The site on this bacterial TIGR01741 family protein asks a binder to satisfy charge and cover nonpolar surface at once. An acidic loop lies beside a helical face where carboxylates sit among aromatic rings and a methionine, and any carboxylate stripped of water needs a new partner.

Target sequence: MTFEEKQSEMYNKIANEISGMIPVEWEKVYTIAYLDDEGGEVVFNYTKPGSDELNYYTDISRDYNISEKIFDDLWMNLYYLFMNLRDLFK

Starting binder, a 118-residue nanobody: EVQLVESGGGLVQPGGSLTLSCAASGSSLSFYPMAWYRQAPGKKRELVAGITSSGGTHYADSVKGRFTISRDNAKNSVYLQMNSLRAEDTAVYYCAVQRPRGYLSHHWGQGTLVTVSS

Predicted structure:
Amino acid sequence: MTFEEKQSEMYNKIANEISGMIPVEWEKVYTIAYLDDEGGEVVFNYTKPGSDELNYYTDISRDYNISEKIFDDLWMNLYYLFMNLRDLFK
Amino acid sequence: EVQLVESGGGLVQPGGSLTLSCAASGSSLSFYPMAWYRQAPGKKRELVAGITSSGGTHYADSVKGRFTISRDNAKNSVYLQMNSLRAEDTAVYYCAVQRPRGYLSHHWGQGTLVTVSS
Repeated sequence: MTFEEKQSEMYNKIANEISGMIPVEWEKVYTIAYLDDEGGEVVFNYTKPGSDELNYYTDISRDYNISEKIFDDLWMNLYYLFMNLRDLFK
Repeated sequence: EVQLVESGGGLVQPGGSLTLSCAASGSSLSFYPMAWYRQAPGKKRELVAGITSSGGTHYADSVKGRFTISRDNAKNSVYLQMNSLRAEDTAVYYCAVQRPRGYLSHHWGQGTLVTVSS
């Protein structure tokens, strides 16, 4: 598998994971990761169809009554995907 | 407060296998994601494998297909099965409780040394 094919596969996995964390229709997603050797932060915001209002990932668990344990596991999956993407560029 | 004790490290020949164990005391692990990290001499600590509280697993590319992380919440323990070991796997291996609230942070064990050498 080429570097470009592996990179594209990783981007698709990240997009699919974020899409699965947003329990409503969305139009745009903005995401960024801040990663170091022992931890990091992954954030994303989204817009709903027909609106430019930003909806923050930190509000999803509260707004849609998703348990913190379930949401934390989903976030960990996303965090690990970004870690694997970072490792691709090493 | 949780205490983590790693065991199972040792000297093994290339191509060999080891199983690392991480036993926790002082708190239940069942709510927390867990991970194995390793640090080779002169290198930064790196993620080897992670397991979510529901059992989803992730691996660094360098170990994928050779290493398997698992958990047994009834025994309050996490395991790392290491197969097809290579010299570059030589490191101190650390078990960690991961805390994903806000910036991801870790509570570390003391480590167990794995040496892969002929």

Numbering runs sequentially along each chain and follows no antibody scheme. All structures and outcomes here come from modelling and scoring the complex, not from measurement.

At the start, the binder's CDR2 hydrogen-bonds to target Asp73, its CDR3 reaches from target Trp75 and Met76 to the acidic loop, and its framework residues Lys44 and Arg45 pair with that loop's Asp37 and Glu38. Each step modifies the reference, the best design so far, and is compared with it.

## Step 1: Lysine at 54

The change p.Ser54Lys is predicted to impair binding. In CDR2, Ser54 hydrogen-bonds to target Asp73 through backbone and hydroxyl. Lysine might seem a natural partner for aspartate, but the variant yields no reliable pose; a long cation may fit this close-range arrangement poorly.

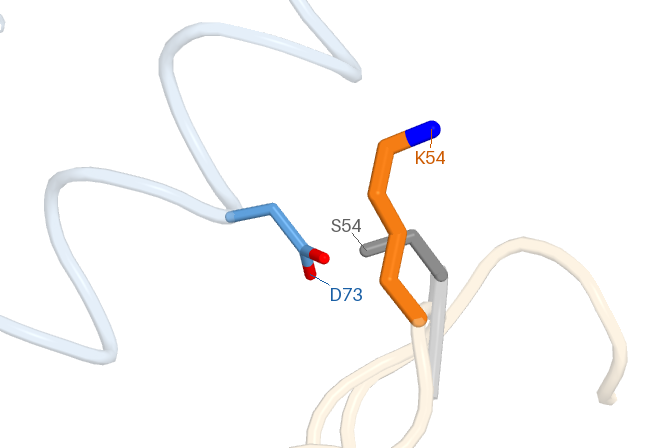
The p.Ser54Lys change beside target Asp73, with the old side chain gray, the new one orange and the target blue. Dashes in these pictures mark polar contacts in a single prediction; the discussion ignores those that don't recur across predictions.

## Step 2: Positions 30, 50 and 59

With p.Ser30Gln/p.Gly50Ile/p.Tyr59Lys, predicted binding is far weaker. Ser30 in CDR1 only grazes target Lys69; in CDR2, Gly50 grazes target Tyr80 and Tyr59 has no lasting contact. The variant cannot be placed confidently. Isoleucine may lack room where glycine fits, but the changes are not separated.

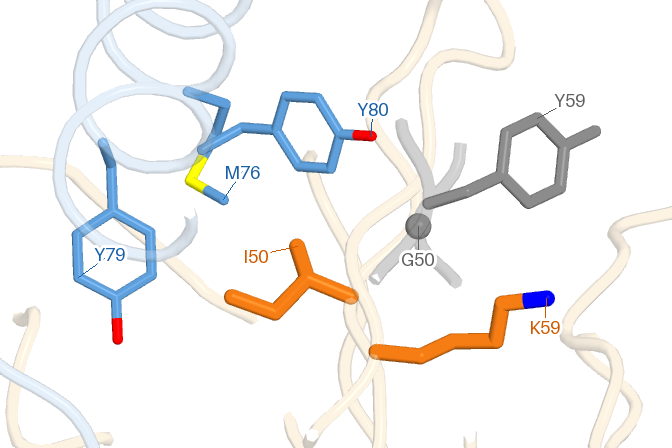
The p.Gly50Ile/p.Tyr59Lys changes with target Met76, Tyr79 and Tyr80.

## Step 3: Glycine at 104

The change p.Leu104Gly leaves predicted binding about the same, and the reference stands. Leu104 in CDR3 rests against target Gly39, Trp75, Met76 and Tyr79 and forms a main-chain hydrogen bond with Gly40. Glycine merely brushes Gly39 and Gly40.

Elsewhere, binder Pro100 loses target Trp75 and binder Lys44 nears the like-charged target Arg86, while binder Leu47 and Gln98 gain packing on target Met83 and Tyr80, respectively. These gains may offset the losses.

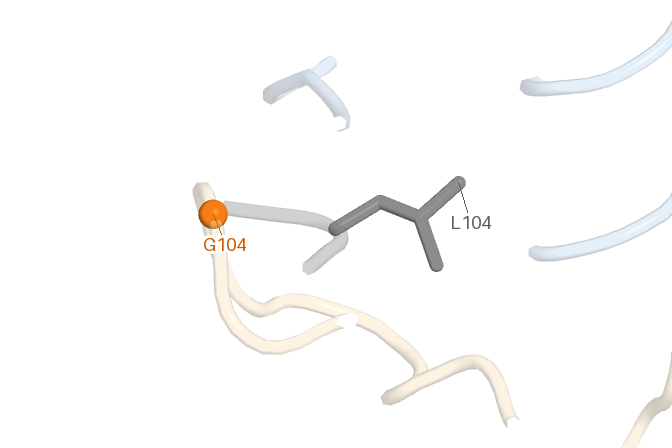
The p.Leu104Gly change, with the old binder laid onto the new pose.

## Step 4: Valine at 102

The calculation favors p.Gly102Val, which enters the reference. Gly102 in CDR3 scarcely reaches target Gly40, whereas valine lies against Glu41 in a target strand. The branched side chain plausibly adds contact surface and restrains the loop.

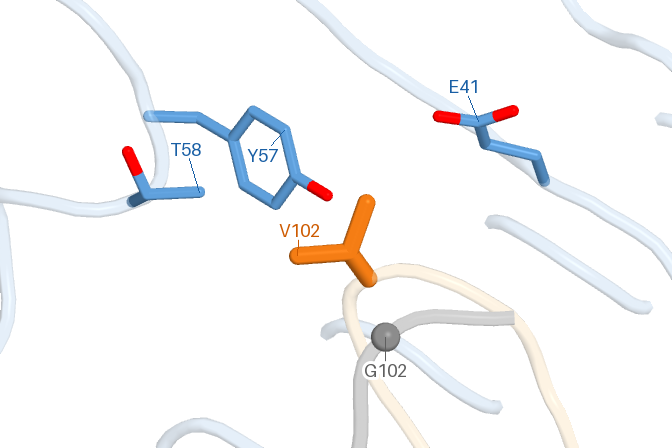
The p.Gly102Val change with target Glu41, Tyr57 and Thr58.

## Step 5: Leucine at 101

The p.Arg101Leu variant is predicted to bind far more weakly. Arg101 in CDR3 forms salt bridges with target Glu68 and Asp72 while lying against Tyr57, Phe71 and Trp75. Leucine gives no dependable pose, probably because it offers hydrocarbon to the rings but nothing to the carboxylates.

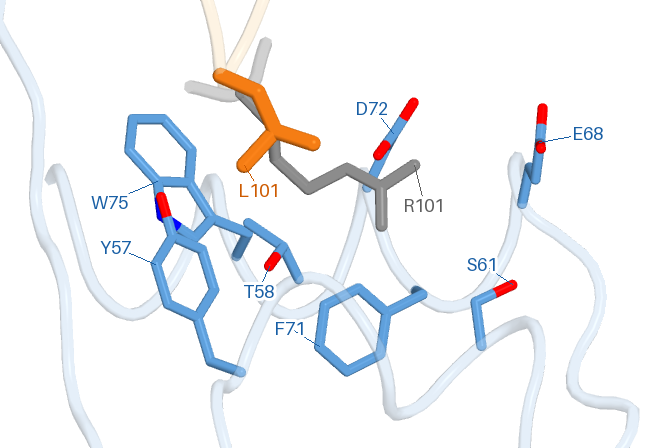
The p.Arg101Leu change among target Tyr57, Glu68, Phe71, Asp72 and Trp75.

## Step 6: Positions 33, 53 and 54

The combination p.Pro33Asn/p.Ser53Gln/p.Ser54Asn is strongly disfavored by the calculation. Pro33 in CDR1 covers target Met76, and both CDR2 serines hydrogen-bond to target Asp73. Amides can also donate hydrogen bonds, but with different reach, and no convincing complex emerges. The loss cannot be assigned to one change.

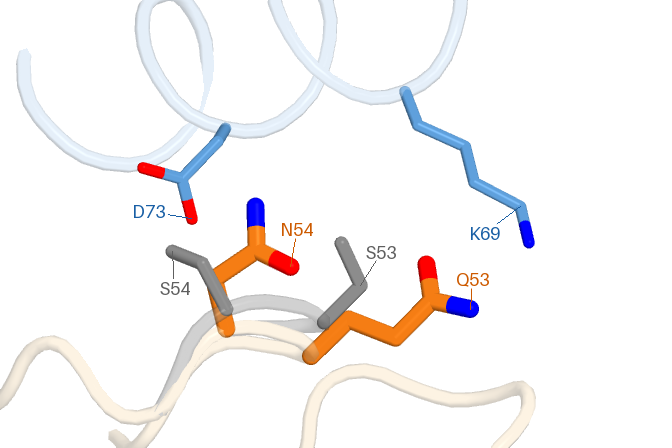
The p.Ser53Gln/p.Ser54Asn changes with target Lys69 and Asp73.

## Step 7: Arginine at 54

Predicted binding is much weaker with p.Ser54Arg. The serine's hydrogen bonds to target Asp73 give way to an uncertain pose. Together with the lysine result, this suggests that a nearby carboxylate is not enough to make a position suit a cation.

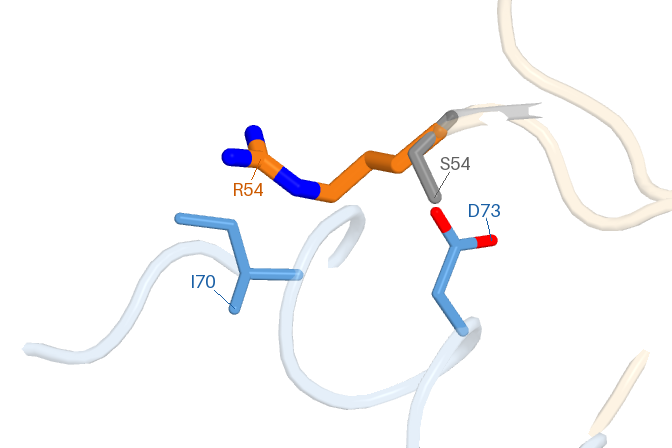
The p.Ser54Arg change with target Ile70 and Asp73.

## Step 8: Valine at 33

The p.Pro33Val variant is inferior by the score. Valine touches target Met76 as proline does, and binder His106 gains packing against target Glu38, so the contacts do not explain the decline. Proline's ring may help hold CDR1 in shape.

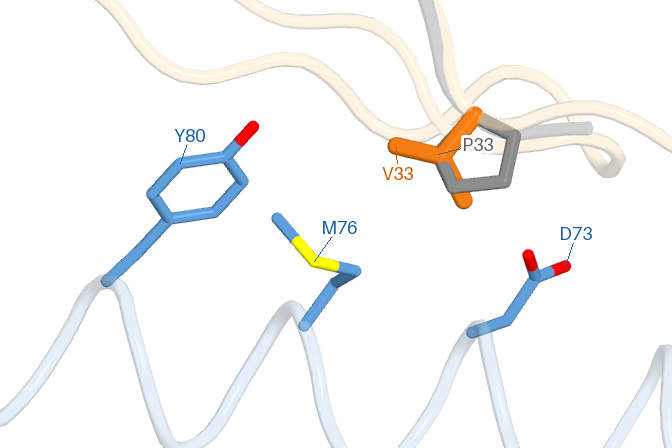
The p.Pro33Val change with target Asp73, Met76 and Tyr80.

## Step 9: Serine at 58

The change p.His58Ser is predicted to impair binding severely. His58 in CDR2 leans on target Tyr80, and the serine variant has no trustworthy pose. A small hydroxyl side chain presumably cannot replace the imidazole's broad surface against the ring.

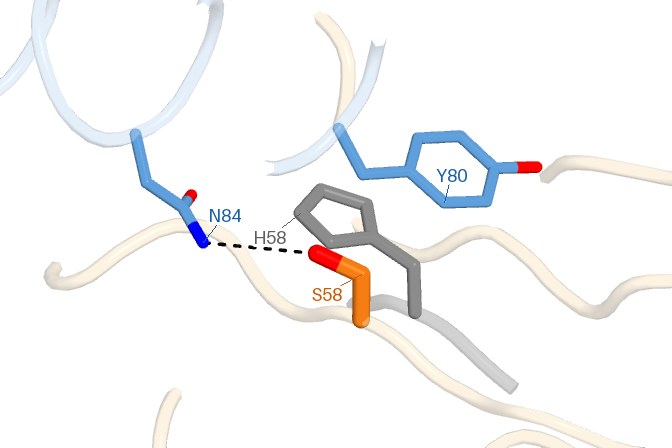
The p.His58Ser change with target Tyr80 and Asn84.

## Step 10: Arginine at 52

The calculation heavily disfavors p.Thr52Arg. Compact Thr52 in CDR2 sits against target Asp73, whereas arginine leaves the binder's placement unresolved. Crowding may outweigh any attraction between the charges.

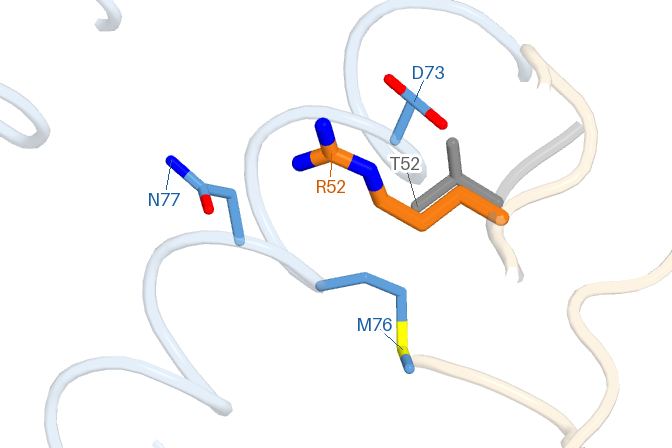
The p.Thr52Arg change with target Asp73, Met76 and Asn77.

## Step 11: Positions 58, 102 and 103

The p.His58Asn/p.Val102Gly/p.Tyr103Arg variant is far inferior by the score. It removes the histidine that meets target Tyr80 and the valine that meets Glu41. It also replaces CDR3's Tyr103, which hydrogen-bonds to target Asp36 and lies along Gly39 to Glu41. No credible pose remains, and each change's share is unknown.

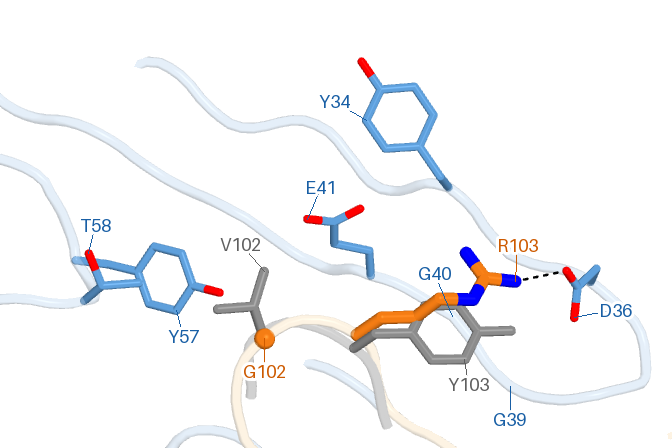
The p.Val102Gly/p.Tyr103Arg changes with target Asp36, Gly39, Gly40 and Glu41.

## Step 12: Threonine at 30

With p.Ser30Thr, the nanobody is predicted to bind more weakly. Serine's glancing contact with target Lys69 disappears, while binder Phe31 settles against that lysine. This small exchange offers no clear explanation.

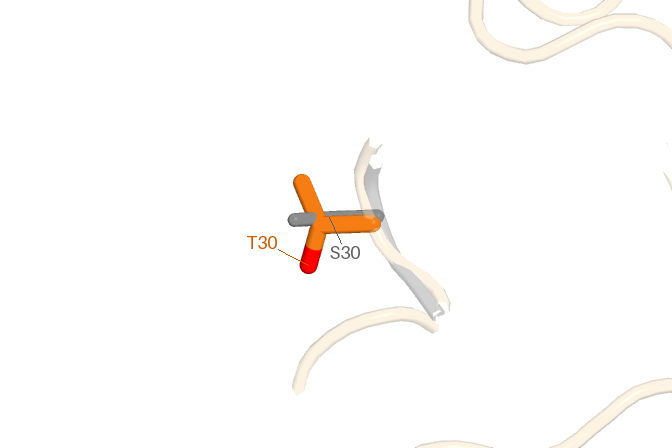
The p.Ser30Thr change, with no target residue near enough to draw.

## Step 13: Threonine at 53

The change p.Ser53Thr is predicted to improve binding and is carried forward. Threonine keeps serine's contact with target Lys69 and its backbone and side-chain hydrogen bonds to Asp73, and now also packs against that aspartate. The added methyl group appears to tighten the fit without sacrificing the hydroxyl.

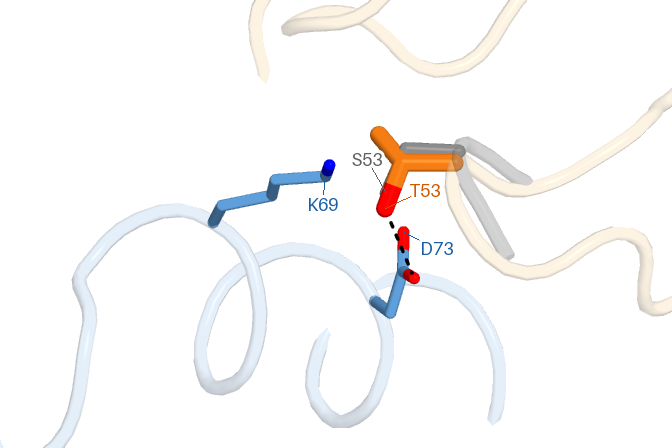
The p.Ser53Thr change with target Lys69 and Asp73.

## Step 14: Positions 100, 102 and 106

Predicted binding is far weaker after p.Pro100Met/p.Val102Ala/p.His106Phe. In the reference CDR3, Pro100 nestles against target Asp72, Trp75 and Met76, Val102 meets target Glu41, and His106 hydrogen-bonds to the backbone of target Glu38. Phenylalanine cannot make that side-chain bond, but with no secure pose, any of the changes could be responsible.

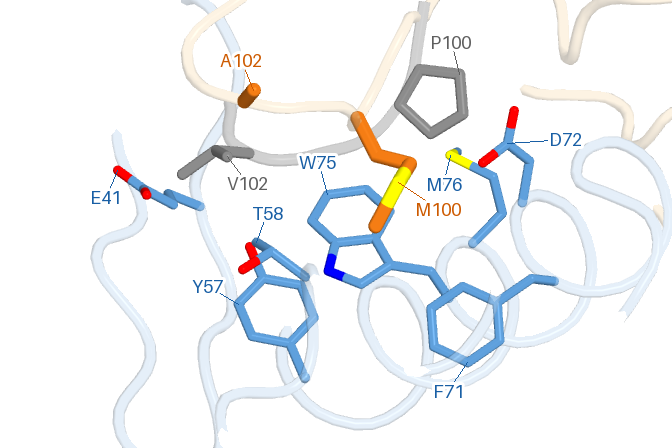
The p.Pro100Met/p.Val102Ala changes with target Glu41, Asp72, Trp75 and Met76.

## Step 15: Positions 31, 54 and 101

The p.Phe31Met/p.Ser54Met/p.Arg101Lys variant is superior by the score and becomes the reference. Met31 in CDR1 reaches target Lys69, where the preceding reference's Phe31 has no steady contact. Lys101 preserves the salt bridges to target Glu68 and Asp72, and Met54 keeps only the backbone hydrogen bond to target Asp73. No single change can take the credit, but the hydroxyl at 54 is evidently dispensable in this setting.

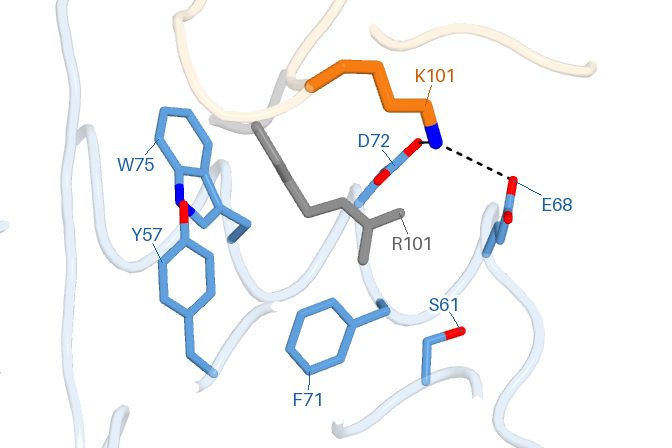
The p.Arg101Lys change among target Tyr57, Glu68, Phe71, Asp72 and Trp75.

## Step 16: Serine at 100

The change p.Pro100Ser is predicted to impair binding greatly. Proline's packing against target Asp72, Trp75 and Met76 dwindles to a faint touch on Trp75. Binder Tyr103 also loses target Asp36, and binder Trp108 loses target Glu38. These wider losses suggest that proline both fills space and organizes CDR3.

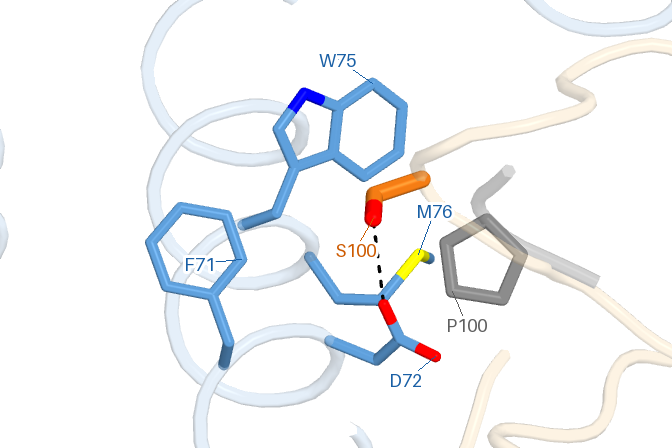
The p.Pro100Ser change with target Phe71, Asp72, Trp75 and Met76.

## Step 17: Positions 54, 58 and 104

The calculation strongly disfavors p.Met54Ser/p.His58Tyr/p.Leu104Met. Ser54 regains its side-chain bond to target Asp73, and Tyr58 spreads over target Tyr80, Met83 and Asn84 and hydrogen-bonds to Asp87. However, Met104 keeps none of leucine's contacts, and binder Lys44 and Arg45 lose their salt bridges, although other framework contacts appear. The binder seems to shift, at a cost that cannot be traced to one change.

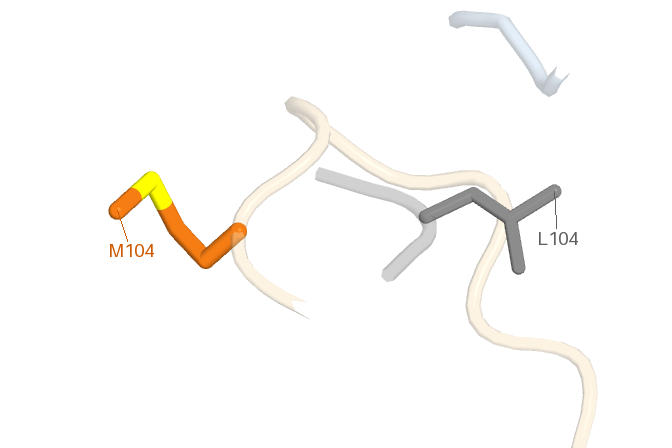
The p.Leu104Met change, with the old binder laid onto the new pose.

## What the site asks of a binder

The best design is that of step 15, which carries p.Phe31Met/p.Ser53Thr/p.Ser54Met/p.Arg101Lys/p.Gly102Val. Its predicted binding is far stronger than that of the start, and its interface is modelled with confidence.

Final sequence: EVQLVESGGGLVQPGGSLTLSCAASGSSLSMYPMAWYRQAPGKKRELVAGITTMGGTHYADSVKGRFTISRDNAKNSVYLQMNSLRAEDTAVYYCAVQRPKVYLSHHWGQGTLVTVSS

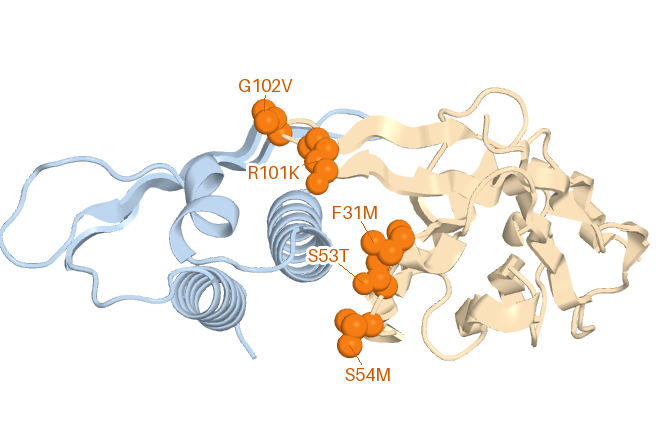
The whole final complex, with the target pale blue, the binder pale orange and side chains that differ from the start as orange spheres.

In CDR3, the predictions favor proline at 100 against target Trp75 and Met76, and lysine or arginine at 101 for target Glu68 and Asp72. Valine is preferred to glycine at 102, although its contact with target Glu41 does not persist in the final model. Binder Tyr103, His106, Lys44 and Arg45 supply polar partners to the acidic loop, though none is tested alone. Binder Leu104, despite its broad contact, can give way to glycine at little predicted cost.

In the other loops, the predictions favor proline at 33 on target Met76, histidine at 58 on target Tyr80, and compact threonines at 52 and 53 around target Asp73, with uncharged serine or methionine at 54. They argue against arginine at 52, long cations at 54, loss of the charge at 101, and serine in place of the rings at 58 and 100.